# Substitutions in a minibinder against ribosomal RNA large subunit methyltransferase H

The target was ribosomal RNA large subunit methyltransferase H from Acidobacteriaceae.

Target sequence: MQFCRSTMEILLATIRPRRSAASEPDAQLLQRYIQRSSRYVPCEQREFSSEAALFAHLDRPARRTTPYLILTDSRGKQMSSEEFASTLGGVQDSGVQQVVMAIGPADGWSPEALRRASLTVAFGRITLPHELAAVVASEQIYRALTIRAGHPYHHGH

Starting binder sequence: GDLDLYMYEGVVEVYYEDGDIKIEAYFEKDSIMAYVNDSDVFAYNDDEGIKEIYGSDEIMEILREFIDEHEDEILELARKNGIDIDLDLIR

This is the structural model for those sequences.
Amino acid sequence: MQFCRSTMEILLATIRPRRSAASEPDAQLLQRYIQRSSRYVPCEQREFSSEAALFAHLDRPARRTTPYLILTDSRGKQMSSEEFASTLGGVQDSGVQQVVMAIGPADGWSPEALRRASLTVAFGRITLPHELAAVVASEQIYRALTIRAGHPYHHGH
Amino acid sequence: GDLDLYMYEGVVEVYYEDGDIKIEAYFEKDSIMAYVNDSDVFAYNDDEGIKEIYGSDEIMEILREFIDEHEDEILELARKNGIDIDLDLIR
Repeated sequence: MQFCRSTMEILLATIRPRRSAASEPDAQLLQRYIQRSSRYVPCEQREFSSEAALFAHLDRPARRTTPYLILTDSRGKQMSSEEFASTLGGVQDSGVQQVVMAIGPADGWSPEALRRASLTVAFGRITLPHELAAVVASEQIYRALTIRAGHPYHHGH
Repeated sequence: GDLDLYMYEGVVEVYYEDGDIKIEAYFEKDSIMAYVNDSDVFAYNDDEGIKEIYGSDEIMEILREFIDEHEDEILELARKNGIDIDLDLIR
């Protein structure tokens, strides 16, 4: 069985209407997980000033298919790390070329954004600051990739 | 180089690639966000109307020269879509 289809890439998207100096340590930690994830698949993080800017990016007359869009929302599905890894692996095995995981704006997603989502996930019932939610997402992406690759990270942490 | 302009609901999106320089820029009413060779530039008016600009001087100068060269195309697309963008945010 072919476990890995190395053509899928992952974009972690954050909606940041303004920048704060207080977010610098979170940005460094997030980037560490992005770099680790890049060992498995092309993986990057991008800031967008608005939901509209994100969708402008997604709707660029790009190659083939619409990206598999994952939105974070407090009312989304609560998944274990193993379930998330299985979902990501299934998306990869289906031939999807890009996964976009987007961390929502403070005011929540528009109805149009929610309609476009392939999957909506929650990090539990708690509320997280946007910057910390992005760090959590980056770590969960890395963890999912390590589970799929058989790397011991998930077993030891 | 190759210049691509795109419009989505109040945003002018610009992609440019010419050998050593890759630019991805998003122009909105009160903000400009761009990536120049993966280094970001972000300019906006905050909730109090005060301009804030983030980016290295070198990267901002590259972006300014790009905007100056393609200003008419960017403004025409914004005008067609009824968007009042402010290119002086980065100047």

All structures and binding effects described here were predicted by computation, and none was measured in an experiment.

## Round 1: Tyr8Leu/Glu9Asp

The binder's Tyr8, in strand 1, lay against the target's helical Ala52, Phe55, Ala56 and Asp59, while its loop residue Glu9 sat near the like-charged target Glu112. The variant ranked far lower than the start, which remained the working design. It could not be placed reliably on the target, possibly for lack of the broad aromatic ring, although either substitution could have been responsible.

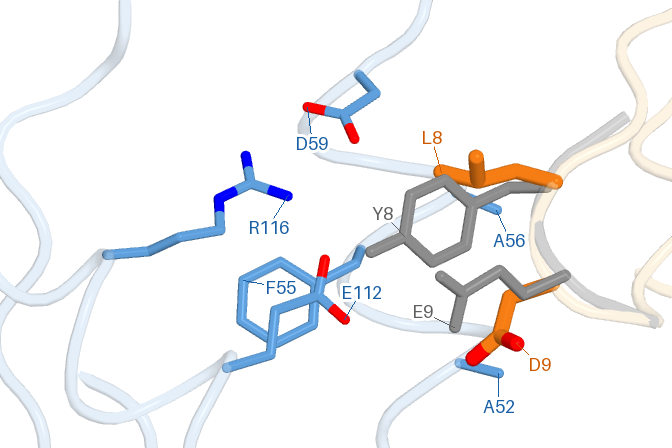
Tyr8Leu/Glu9Asp overlaid on the earlier pose, with old side chains gray, new ones orange and target residues, including Phe55, Ala56 and Glu112, blue. Dashes in these pictures mark polar contacts in a single prediction; the text counts only contacts that most of the models share.

## Round 2: Asp4Glu/Asp47Glu

In the binder, Asp4 of strand 1 had no persistent partner, and loop residue Asp47 only grazed target Arg18. Computed binding went up, and this variant became the working design. Glu4 remained unengaged, but binder Glu47 rested against target Arg18 and formed a salt bridge with it. The extra methylene probably improved the carboxylate's reach, though neither substitution was tested alone.

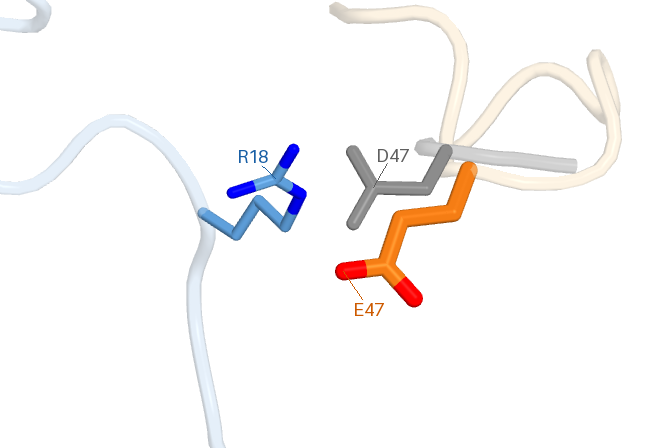
Binder Asp47Glu beside target Arg18.

## Round 3: Tyr8Thr/Glu47Tyr

Binder Tyr8 covered target Ala52, Phe55 and Ala56, and binder Glu47 paired with target Arg18. Replacing both brought a large predicted loss, and the pair was dropped. No dependable binding mode emerged. The smaller side chain at position 8, the missing charge at position 47, or both may have been the cause.

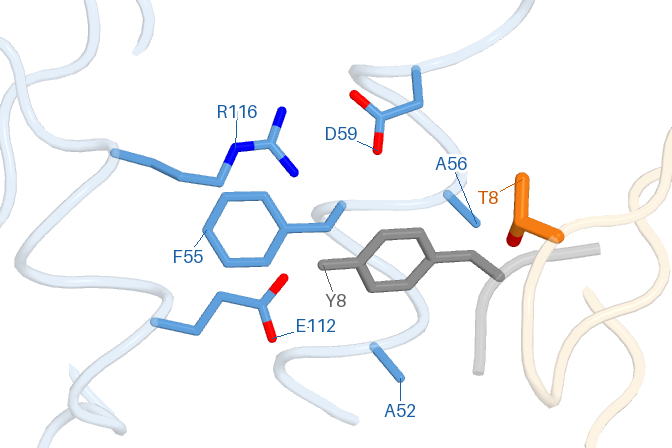
Tyr8Thr with target residues including Ala52, Phe55, Ala56 and Asp59.

## Round 4: Asp40Leu

Asp40, in binder strand 5, formed a salt bridge with target Arg19 but also lay near the target's acidic Glu47. Leucine was far inferior by the score and was not kept. With the binder's placement now uncertain, a plausible reading was that the salt bridge had been worth more than relief from the neighboring negative charge.

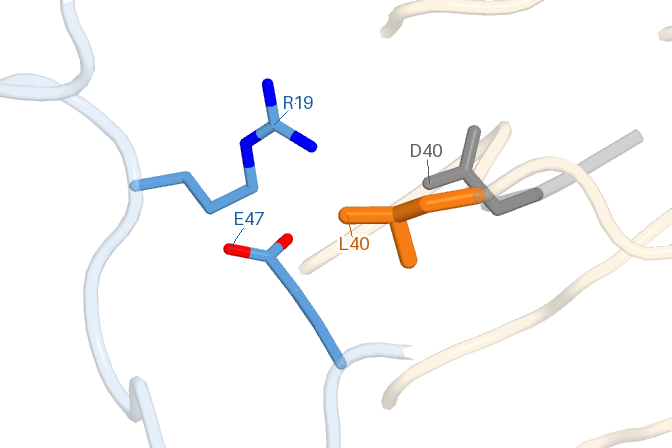
Asp40Leu with target Arg19 and Glu47.

## Round 5: Tyr15Trp

Binder Tyr15, in strand 2, leaned on target Arg60 and hydrogen-bonded to it. Computed binding went down sharply with tryptophan, so tyrosine stayed. The complex was poorly defined, perhaps because the bulkier indole did not fit and lacked the tyrosine hydroxyl.

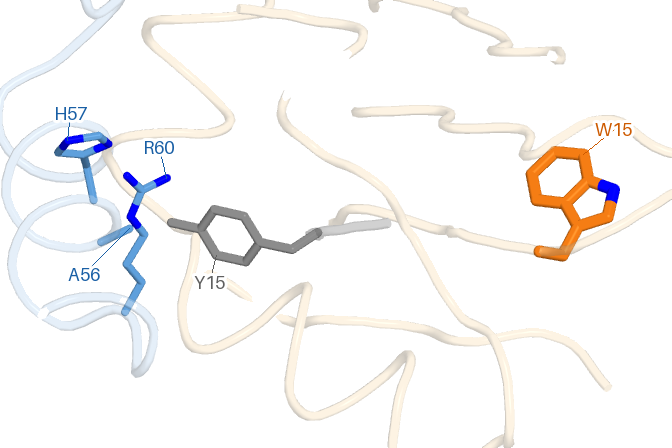
Tyr15Trp superimposed on the earlier pose, near target Ala56, His57 and Arg60.

## Round 6: Glu28His

From strand 3, binder Glu28 hydrogen-bonded to Ser49 and Ser50 in a target loop. The histidine variant ranked far lower and was set aside. It gave no trustworthy docked structure. A carboxylate can accept hydrogen bonds from adjacent serines in a geometry that an imidazole probably could not reproduce.

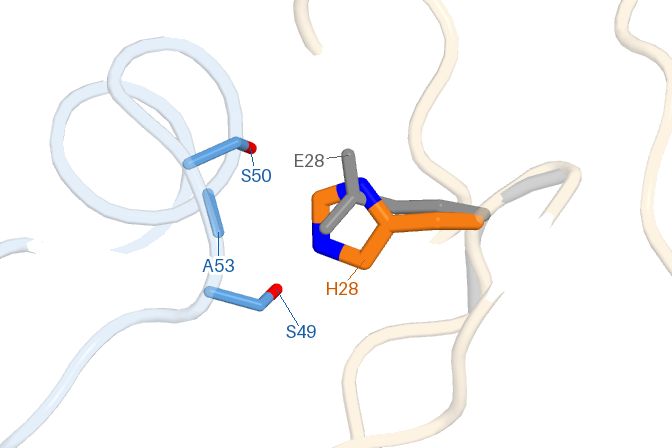
Glu28His laid onto the earlier pose, with target Ser49, Ser50 and Ala53.

## Round 7: Glu13Val

Glu13, in binder strand 2, sat against target Ala56. Valine produced a large predicted gain and entered the working design.

Val13 itself only brushed Ala56. Elsewhere, binder Glu4 gained packing and a salt bridge with target Arg60, and binder Tyr6 gained a hydrogen bond to the target's Ala56 backbone, while binder Tyr8 lost contact with target Ala52. Exchanging a charge beside a nonpolar patch for a small, strand-favoring residue may have let the sheet settle better against the helix.

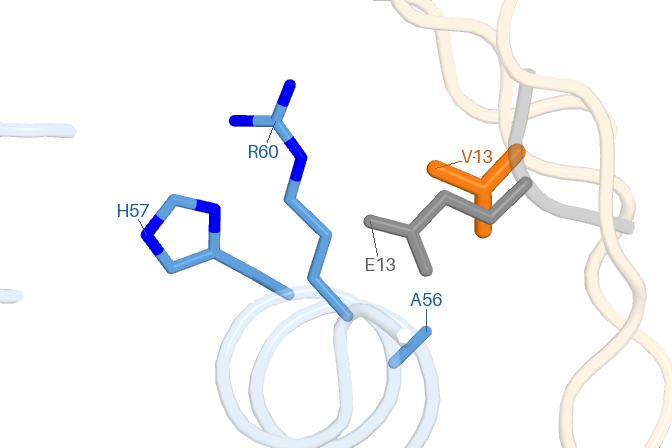
Glu13Val facing target Ala56, His57 and Arg60.

## Round 8: Glu9Lys

The binder's loop residue Glu9 made only glancing contact with target Ala52. Lysine was superior by the score and was carried forward. It formed a salt bridge with target Glu112, although binder Tyr8 lost a hydrogen bond to target Asp59. Presenting a complementary charge to Glu112 likely outweighed that loss.

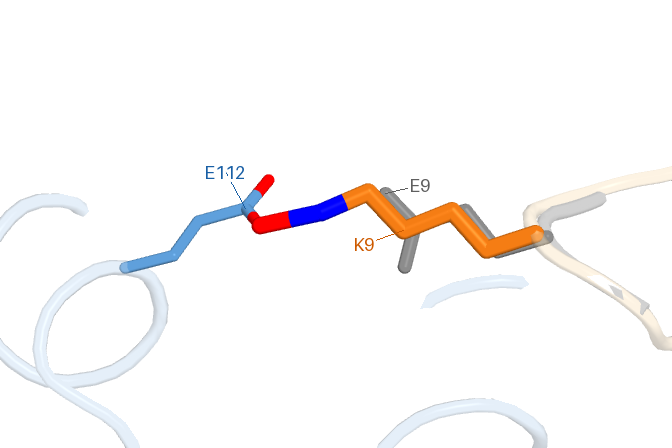
Glu9Lys and target Glu112.

## Round 9: Glu28Leu

Binder Glu28 still hydrogen-bonded to target Ser49 and Ser50. A large predicted loss followed its replacement, leaving the working design unchanged. No reliable pose was found. Leucine's side chain cannot form hydrogen bonds, and together with the histidine result this suggested that the serines favored a carboxylate.

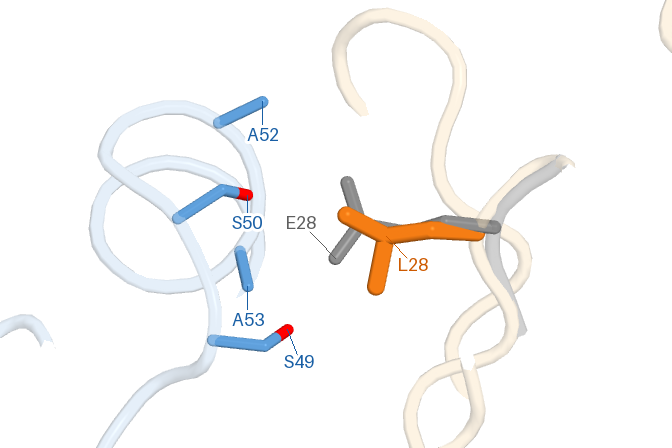
Glu28Leu overlaid on the earlier pose, with target Ser49, Ser50, Ala52 and Ala53.

## Round 10: Tyr8Ile

In the working design, Tyr8 contacted target Phe55, Ala56 and Asp59. Isoleucine ranked far lower and was rejected. The binding mode became uncertain, as it had in the variants carrying leucine or threonine here. This single substitution isolated position 8 and suggested that hydrophobicity alone could not replace tyrosine's long, flat side chain.

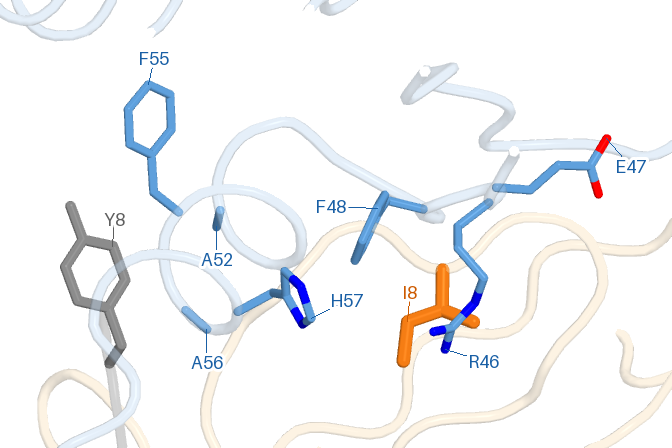
Tyr8Ile placed on the earlier pose, among target residues including Ala52, Phe55 and Ala56.

## Round 11: Lys9His

Binder Lys9 was paired with target Glu112. With histidine, computed binding went down, and lysine was retained. His9 merely skimmed target Ala52, and the binder lost some packing against target Ala53 and Arg60, though its Tyr8 regained the hydrogen bond to target Asp59. Histidine was probably too short and too seldom charged to sustain the salt bridge.

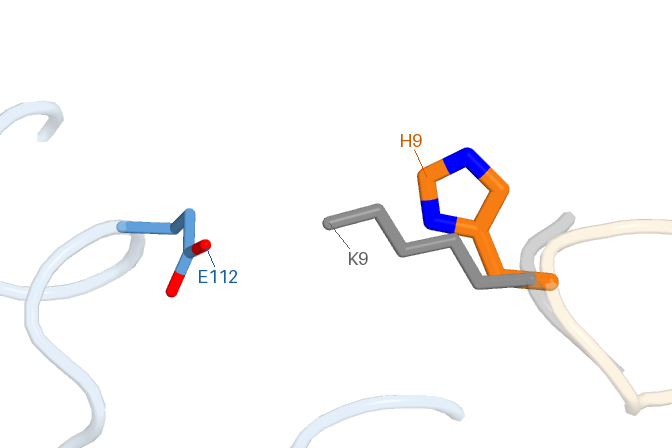
Lys9His with target Glu112.

## Round 12: Glu4Arg

Binder Glu4 lay along target Arg60 in a salt bridge. The charge reversal was far inferior by the score and was discarded. Arg4 found no lasting partner, and packing was lost between binder Tyr6 and target Arg60 and between binder Val11 and target Ala53 and Ala56. Repulsion between the arginines may have loosened this side of the interface.

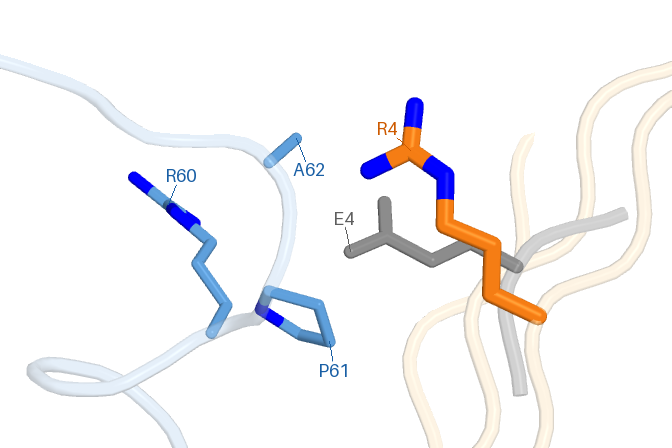
Glu4Arg with target Arg60, Pro61 and Ala62.

## Round 13: Glu4Asp/Tyr35Leu

Binder Glu4 engaged target Arg60, while binder Tyr35, in strand 4, rested on target Arg46 and hydrogen-bonded to the backbone of target Glu47. The pair gave a large predicted loss and was not adopted. Asp4 kept the salt bridge without the packing, whereas Leu35 kept the packing without the hydrogen bond. Binder Val11 also lost contact with target Ala53 and Ala56. Either shortened side chain could have accounted for the result.

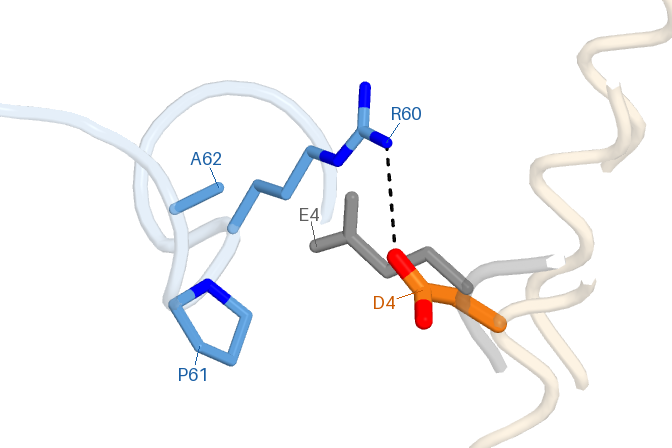
Glu4Asp near target Arg60, Pro61 and Ala62.

## Round 14: Glu24Arg

Glu24, in binder strand 3, made a salt bridge with target Arg46 and a hydrogen bond with target His57. Computed binding fell steeply, so glutamate stayed. The variant had no well-defined position on the target, plausibly because a long, positive side chain turned attraction to Arg46 into repulsion.

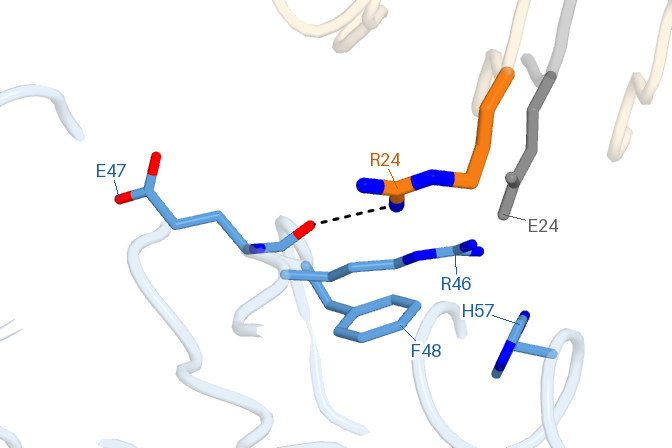
Glu24Arg with target Arg46, Glu47, Phe48 and His57.

## Round 15: Lys9Arg/Tyr26His

Binder Lys9 paired with target Glu112. Binder Tyr26, in strand 3, nestled against target Phe48, Ala53 and His57, hydrogen-bonding to the histidine. The variant ranked lower than the working design and was dropped. Arg9 preserved the salt bridge and His26 the packing, but the hydrogen bond disappeared, as did contact between binder Val11 and target Ala53. This pointed toward position 26, although the two effects were not separated.

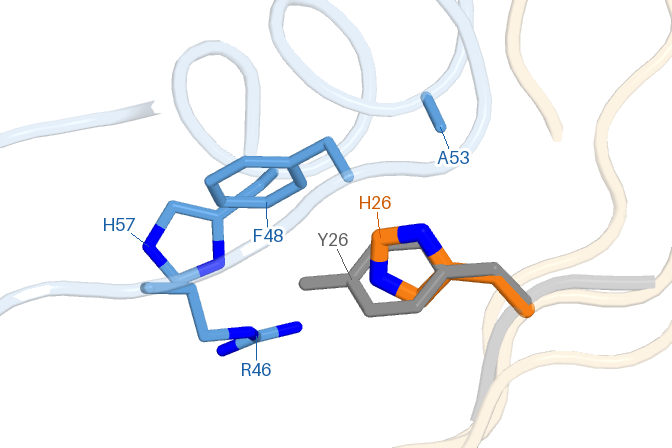
Tyr26His among target Arg46, Phe48, Ala53 and His57.

## Round 16: Asn45Thr/Tyr54Ser

Binder Asn45, in strand 5, hydrogen-bonded through its backbone to target Arg18, and binder Tyr54, in strand 6, lay against target Arg19. Inferior by the score, the variant was not carried forward. Thr45 held no steady contact, Ser54 only grazed target Arg16, and binder Tyr6 and Val11 lost some packing. A weaker hold on the arginine-rich loop was a likely cause, with each substitution's share unknown.

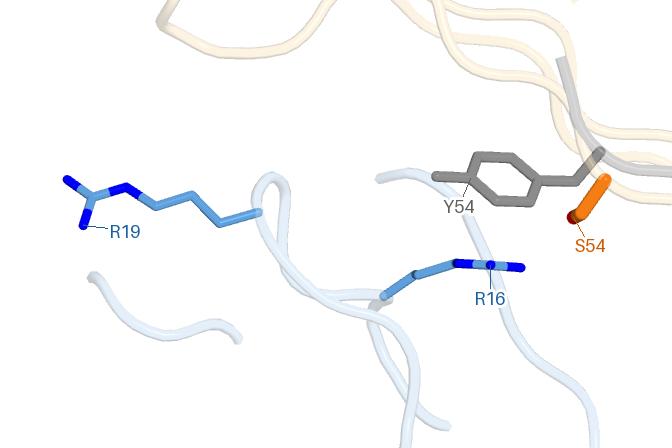
Tyr54Ser with target Arg16 and Arg19.

## Round 17: Asn45Asp

Binder Asn45, whose backbone bonded to target Arg18, was here replaced alone. The result was a predicted loss, and asparagine was kept. Asp45 made no persistent contact despite its complementary charge, and the binder lost some packing on target Phe48 and Ala53. The contacts did not explain why a side-chain change removed a backbone bond, though a local shift in conformation was possible.

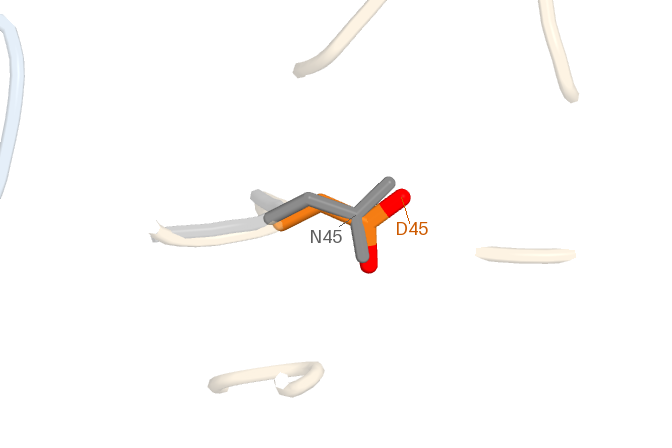
Asn45Asp, with no target residue near enough to be drawn.

## The final design: Asp4Glu/Glu9Lys/Glu13Val/Asp47Glu

The best design overall combined the substitutions from rounds 2, 7 and 8. It ranked far higher than the start, and its interface was predicted with confidence.

Final binder sequence: GDLELYMYKGVVVVYYEDGDIKIEAYFEKDSIMAYVNDSDVFAYNDEEGIKEIYGSDEIMEILREFIDEHEDEILELARKNGIDIDLDLIR

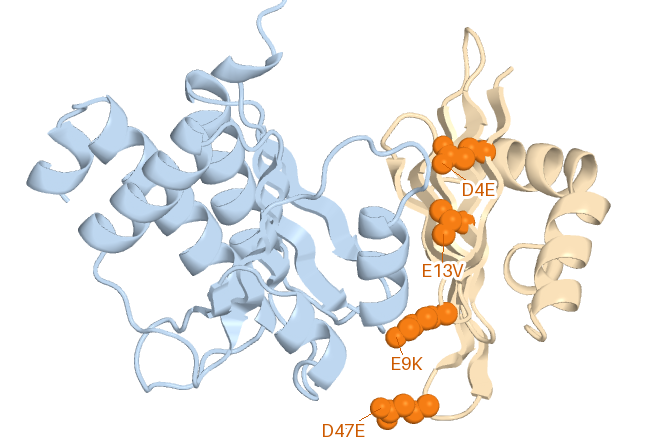
The whole final complex, with the target pale blue, the binder pale orange and side chains that differ from the start as orange spheres.

## What the predictions favored

Against the target helix spanning Ala52 to Asp59, the predictions favored a sheet bearing tyrosines at binder positions 6, 8, 15 and 26, with small nonpolar residues at 11 and 13. Toward the target's Arg46 to Ser49 stretch and arginine-rich loop, binder Met33, Tyr35, Phe42, Tyr44 and Tyr54 supplied packing, and Asn45 a backbone hydrogen bond. Positions 6, 11, 33, 42 and 44 were never varied, so their roles rested on modelled contacts alone.

Around this core, the predictions favored complementary polar groups: binder Glu4 for target Arg60, binder Lys9 for target Glu112, binder Glu24 for target Arg46 and His57, binder Glu28 for target Ser49 and Ser50, and binder Asp40 for target Arg19. Support for binder Glu47 was weaker, since its salt bridge was not among the final contacts.

By the same predictions, the changes to avoid were replacing interface tyrosines, particularly Tyr8 and Tyr15, neutralizing or reversing paired charges, and placing glutamate at binder position 13, against target Ala56, or at position 9, near target Glu112.